User: What is the target?

Model: It is a bacterial protein of the peptidoglycan DD-metalloendopeptidase family, or possibly one domain of it.

User: The target sequence is: MRSPSKWAVIAALATTAFLSGLALPTTATNATNSIGAPVWMSPLPGERPLLTGFHPQAKRGSGAPHATHMGVDFLATFGEEIRAPIDGVISFAGTVNEMPIVVLTHHDQLVLRRTTYLPATTDFAIGYPVMQGVNFARVAPRFHCARPCLHWGERIGARYANPMKHLGQAVLLPRFS

The starting 64-residue minibinder is: MERKTDEEVIEAFREYIKKNPGYTPEQLEDAMHILIWLLGPYGGEPNEELEERMKKIIKEHFKQ

Predicted structure:
Amino acid sequence: MRSPSKWAVIAALATTAFLSGLALPTTATNATNSIGAPVWMSPLPGERPLLTGFHPQAKRGSGAPHATHMGVDFLATFGEEIRAPIDGVISFAGTVNEMPIVVLTHHDQLVLRRTTYLPATTDFAIGYPVMQGVNFARVAPRFHCARPCLHWGERIGARYANPMKHLGQAVLLPRFS
Amino acid sequence: MERKTDEEVIEAFREYIKKNPGYTPEQLEDAMHILIWLLGPYGGEPNEELEERMKKIIKEHFKQ
Repeated sequence: MRSPSKWAVIAALATTAFLSGLALPTTATNATNSIGAPVWMSPLPGERPLLTGFHPQAKRGSGAPHATHMGVDFLATFGEEIRAPIDGVISFAGTVNEMPIVVLTHHDQLVLRRTTYLPATTDFAIGYPVMQGVNFARVAPRFHCARPCLHWGERIGARYANPMKHLGQAVLLPRFS
Repeated sequence: MERKTDEEVIEAFREYIKKNPGYTPEQLEDAMHILIWLLGPYGGEPNEELEERMKKIIKEHFKQ
């Protein structure tokens, strides 16, 4: 017959672990509004000046070529950490014409959504899952603005959208039916 | 940044594909959009003709 104290100690430790409320990651990864849609975080912390806004079409009649801008540029610093605005997967990390770029793919609802970050590098491999608010990349020392900046783009399917629209959304009433 | 013609952007994209043989069609589409924005003669203004030409290059690359 085995000593009952040995088994009682093991059972007590297991019970204590359960009662300590060990939180498995059951917390919702995306914050949600009142209708269950994800609420985005800015990819950079704090209030941050936009250097360039989203303007997908050149202003007509300007007299000089105005480049379109298929995302937004935030004032940033080299090495600054970039956090995921919503849950995603790193789906691209590489260099295009000497510009380092990271892309997240977001499998939320029925749309294929991508967000693009440049200049950015990541230490994570392509395919790495990233939860909302988790740092996944850093601002690289290569930029397209007159000062250090981070370009943040959004594509839904093949078309660019304005990512800033997600940051100011109001809380909606709960749906009851 | 130095602006390029549509033909120069296409040639840059062909070289990019050749140098990056492991990318998926979706990853090459991401690179395509960035390349147009960085180099294109319009500074990223929508250019459906150029995009369709470059998407065709992606398709041909994966047909064998």

Where does it sit?

Model: It lies across target strands bearing F92, V96, I101, R114 and R155, and reaches loops around T68 and M70, mostly using its second helix and the following loop. The structures are models, and every effect on binding comes from calculation rather than experiment. Each mutant is compared with the reference, the best design so far.

User: Binder W37, in helix 2, packs against target H69, L118 and H151. Does W37M make it a weaker binder?

Model: No, a much stronger one is predicted, and this becomes the reference. M37 lies against target M70 and Y160 instead. A slim, flexible side chain probably fits here more easily than a rigid double ring.

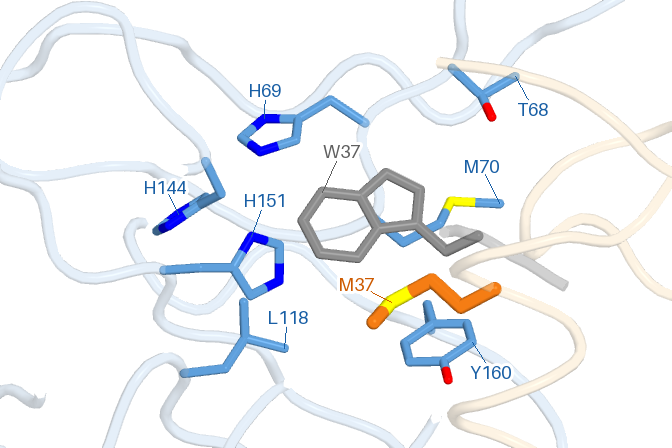
W37M near target H69, M70, L118, H151 and Y160, with the old side chain gray, the new one orange and target residues blue. Only one of the repeated predictions is pictured each time, with dashes for its possible hydrogen bonds; the text goes by what most predictions agree on, which may be fewer bonds.

User: Binder I34, also in helix 2, touches target F92, V96 and I101. Does I34E strengthen the hold?

Model: No, predicted binding gets weaker. E34 keeps I101 and hydrogen-bonds to target T116, but leaves F92 and V96. That bond probably cannot repay burying a charge in a greasy patch.

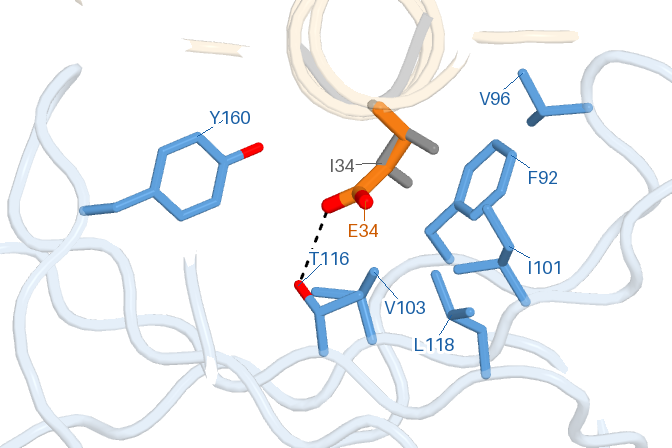
I34E among target F92, V96, I101 and T116.

User: In helix 1, binder Y16 rests on target V96 and hydrogen-bonds to the T95 backbone. Would Y16R disrupt binding?

Model: Yes, severely, in the prediction. The model cannot place the binder reliably, so no new contacts can be described. Perhaps a flexible, charged side chain is a poor substitute for a ring covering V96.

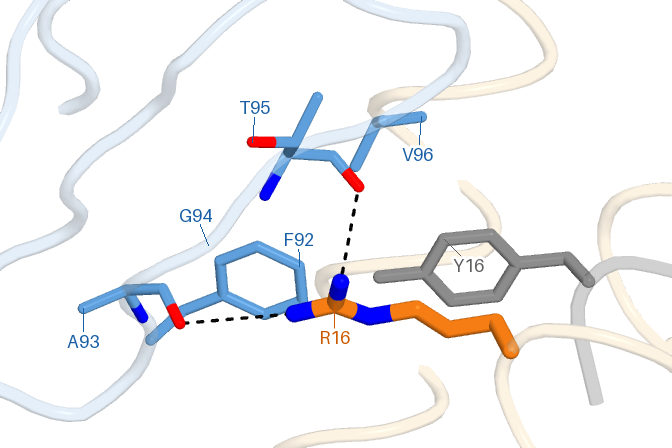
Y16R near target T95 and V96.

User: In the binder's loop, Y42 grazes target T68, while G44 grazes T68, M70 and Y160. Would Y42D with G44S bind better or worse?

Model: Worse than the reference, as modelled. D42 brushes target H66 and S44 brushes T68 and M70, while binder M37 loses M70 and Y160 and binder P46 loses target R159. The loop may have shifted, but this mutant alone cannot say which substitution is responsible.

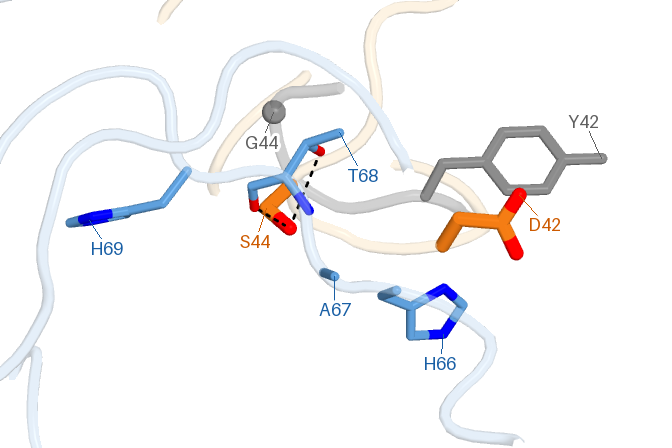
Y42D and G44S near target H66 and T68, with the old binder laid onto the new pose.

User: Binder Y16 meets target T95 and V96, and I34 meets F92, V96 and I101. If I introduce Y16F and I34P, does binding go down?

Model: Yes, it is predicted to drop sharply. F16 touches F92 and V96 but lacks the hydroxyl for bonding to T95, and P34 retains only I101. Proline inside a helix is a natural suspect, though the effects are not separated.

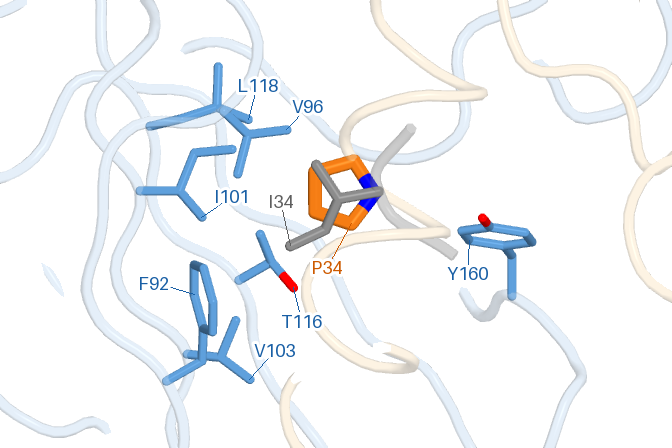
I34P among target F92, V96 and I101.

User: Binder L35, in helix 2, leans on target V96. Does L35I weaken binding?

Model: No, computed binding is essentially unchanged, so L35 stays. Isoleucine also touches V96, suggesting that either hydrophobic shape serves.

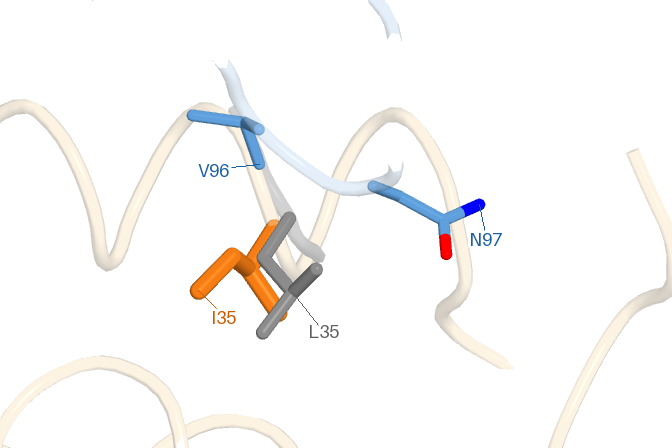
L35I beside target V96 and N97.

User: Binder Y42 only skims target T68. Does Y42D on its own strengthen the hold?

Model: Yes, it strengthens predicted binding and joins the reference. D42 still only skims T68, so its own contacts don't explain the gain. Elsewhere, binder H33 hydrogen-bonds to target R155, E45 reaches target Q57, and P46 moves from target R159 to Y160. The result points to G44S as the likely problem in the earlier pair.

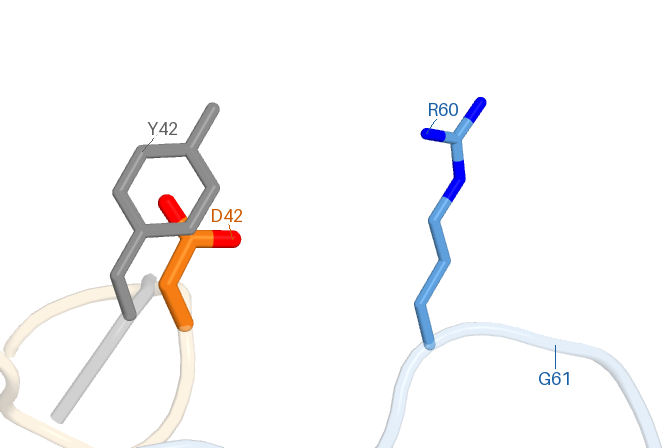
Y42D with target R60 and G61.

User: Binder M37 sits against target M70 and Y160. Would M37F disrupt binding?

Model: Yes, the model has it badly disrupted. F37 keeps M70 but trades Y160 for target L118 and H151, which tryptophan also touched. Both aromatics fare far worse than methionine, suggesting that rigid rings fit poorly here.

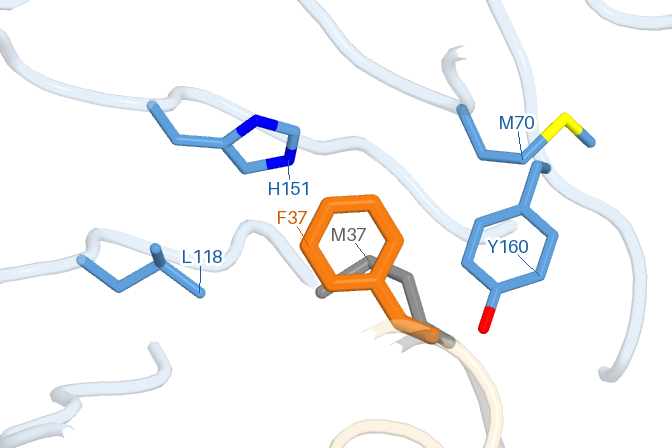
M37F among target M70, L118, H151 and Y160.

User: Binder I34 covers target F92, V96 and I101. Would I34N bind better or worse?

Model: Worse is the prediction. N34 keeps V96 and I101 but loses F92, and a new salt bridge from binder E26 to target R114 doesn't compensate. Even an uncharged polar group seems unsuited to this patch.

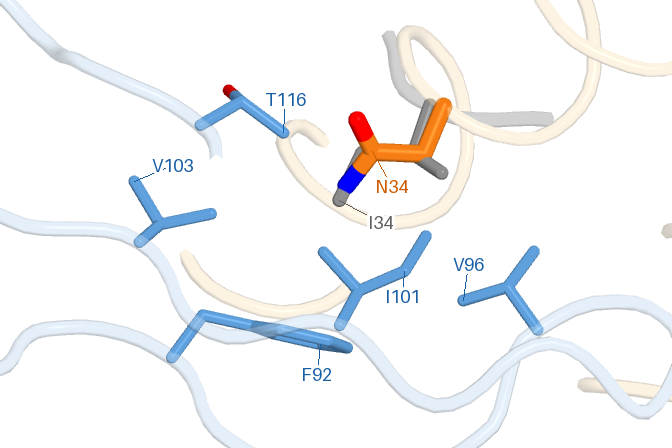
I34N among target F92, V96 and I101.

User: Binder loop residue Y23 packs against target F92 and hydrogen-bonds to the A93 backbone, while G43 grazes target T68. If I introduce Y23H and G43V, does binding go down?

Model: Yes, it is expected to drop. H23 hardly reaches F92, V43 brushes target P56, and binder Y16 loses its bond to T95. The loop gains hydrogen bonds to target T68 and P56, so it seems to rearrange, but either substitution could carry the cost.

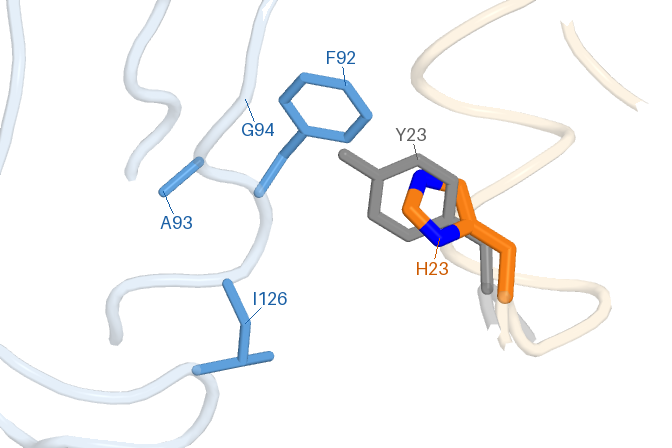
Y23H near target F92 and A93.

User: Binder D30, in helix 2, touches target F92 and forms salt bridges with R114 and R155. Loop residue E45 touches target P56, Q57 and M70. Do D30T and E45Q together make a weaker binder?

Model: No, a stronger one in the prediction, and both enter the reference. T30 gives up the salt bridges and packs against target F92 and V103, while Q45 keeps Q57 and M70. Binder E51 now pairs with R155, and the G43 backbone bonds to T68. Threonine's methyl group may suit the hydrophobic surface, but neither substitution can take sole credit.

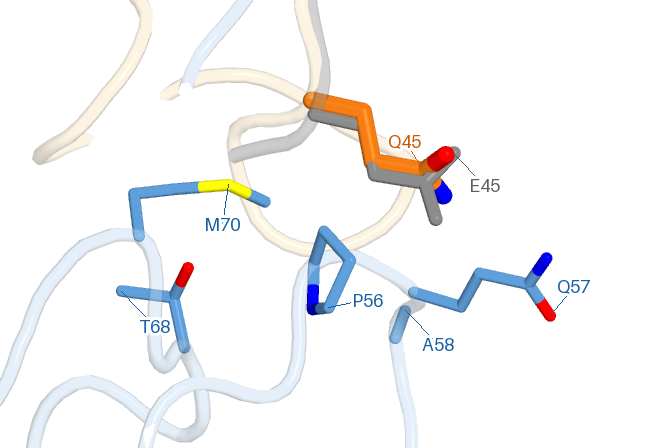
E45Q near target P56, Q57 and M70.

User: Binder A12, in helix 1, has no lasting contact with the target. Does A12K strengthen the hold?

Model: No, modelled binding stays roughly where it was, and A12 remains. The lysine just brushes target N97 and probably stays mostly in solvent.

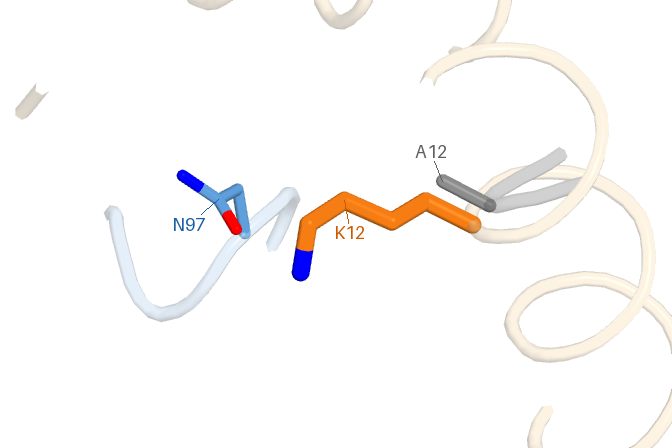
A12K near target N97.

User: Binder G44 lightly touches target M70 and Y160. Would G44A disrupt binding?

Model: Yes, predicted binding weakens. A44 only brushes M70, binder Q45 loses that residue, and the bridge from binder E51 to target R155 disappears. Together with the G44S pair, this suggests the loop needs glycine's small size or backbone freedom.

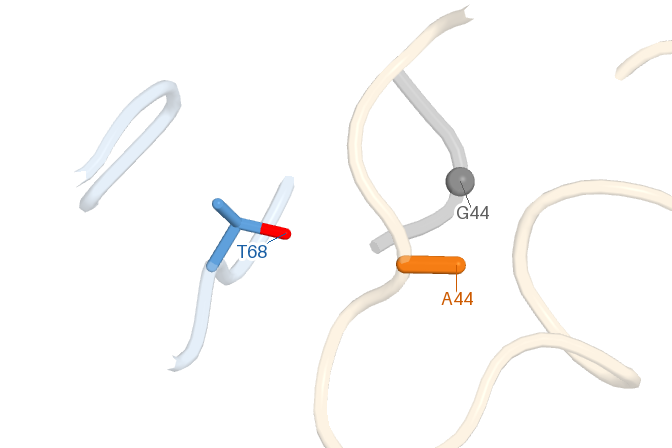
G44A near target T68.

User: Binder Y23 contacts target F92 and A93, and I34 contacts F92, V96 and I101. Would Y23Q with I34M bind better or worse?

Model: Neither; they are computed to be about the same, so the reference stands. Q23 scarcely touches F92, while M34 packs against target V96, I101 and T116. Methionine plausibly preserves the hydrophobic cover, though the substitutions could be offsetting each other.

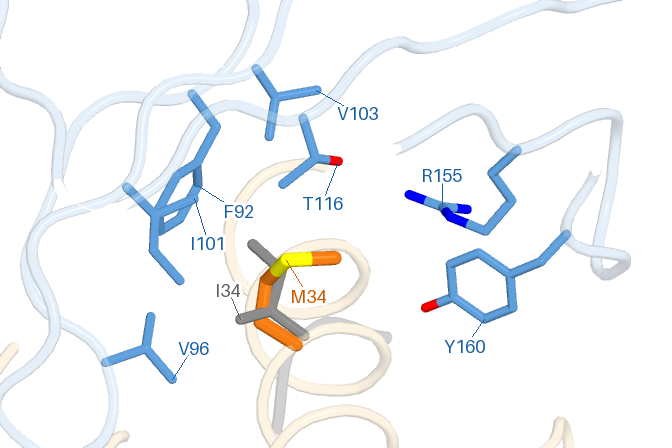
I34M among target F92, V96, I101 and T116.

User: Binder D42 now skims target A58. If I introduce D42E, does binding go down?

Model: No, it holds steady in the model, and D42 stays. E42 makes no persistent contact, although binder Q45 gains a bond to the target's P56 backbone. Side-chain length seems unimportant for an acid here.

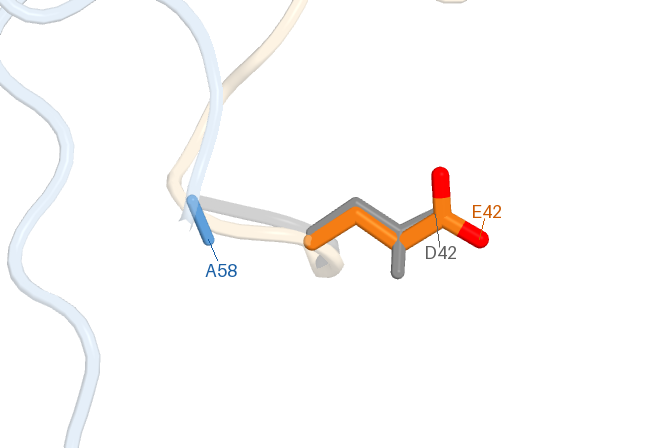
D42E near target A58.

User: Binder Y23 has its ring on target F92 and its bond to A93. Does Y23Q alone make a weaker binder?

Model: No, predicted binding is about unchanged, and Y23 stays. Q23 scarcely touches F92, and binder Y16 loses its bond to T95, so these contacts appear dispensable. This also implies that I34M is roughly neutral, and casts some suspicion on G43V in the Y23H pair, although histidine is never tested alone.

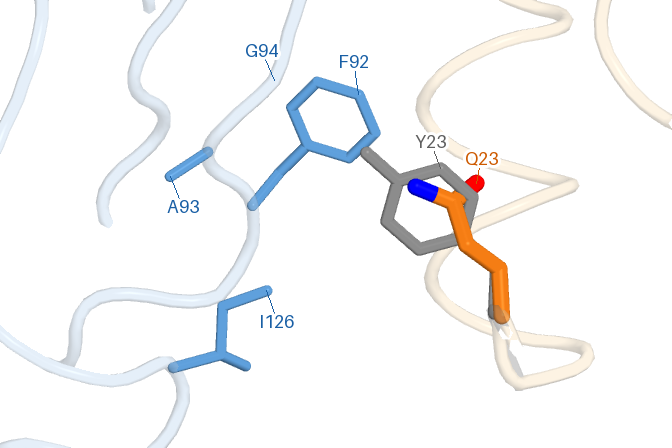
Y23Q near target F92 and A93.

User: Which design is best overall?

Model: The one carrying D30T, W37M, Y42D and E45Q. It is predicted to bind far better than the start, with a confidently modelled interface.

Its sequence is: MERKTDEEVIEAFREYIKKNPGYTPEQLETAMHILIMLLGPDGGQPNEELEERMKKIIKEHFKQ

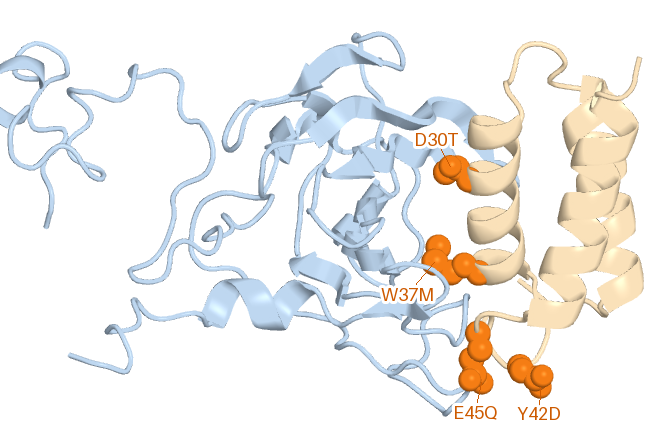
The whole final complex, with the target pale blue, the binder pale orange and the side chains that differ from the start as orange spheres.

User: So what does this target want from a binder?

Model: The predictions favor hydrophobic cover from helix 2 over target F92, V96 and I101. That means isoleucine or methionine at binder position 34, leucine or isoleucine at 35, and a flexible methionine at 37 against target M70 and Y160. Tyrosine at binder position 16 is worth keeping, probably more for its ring than its hydrogen bond.

In the binder's loop, they favor an acidic residue at 42 and glycine at 44, with glycine also the safer choice at 43. T30 and Q45 are favored as a pair, leaving binder E26 and E51 to meet target R114 and R155. Binder position 12 tolerates lysine, and 23 tolerates glutamine.

They disfavor tryptophan or phenylalanine at 37, glutamate, asparagine and probably proline at 34, arginine at 16, and even a small side chain at 44.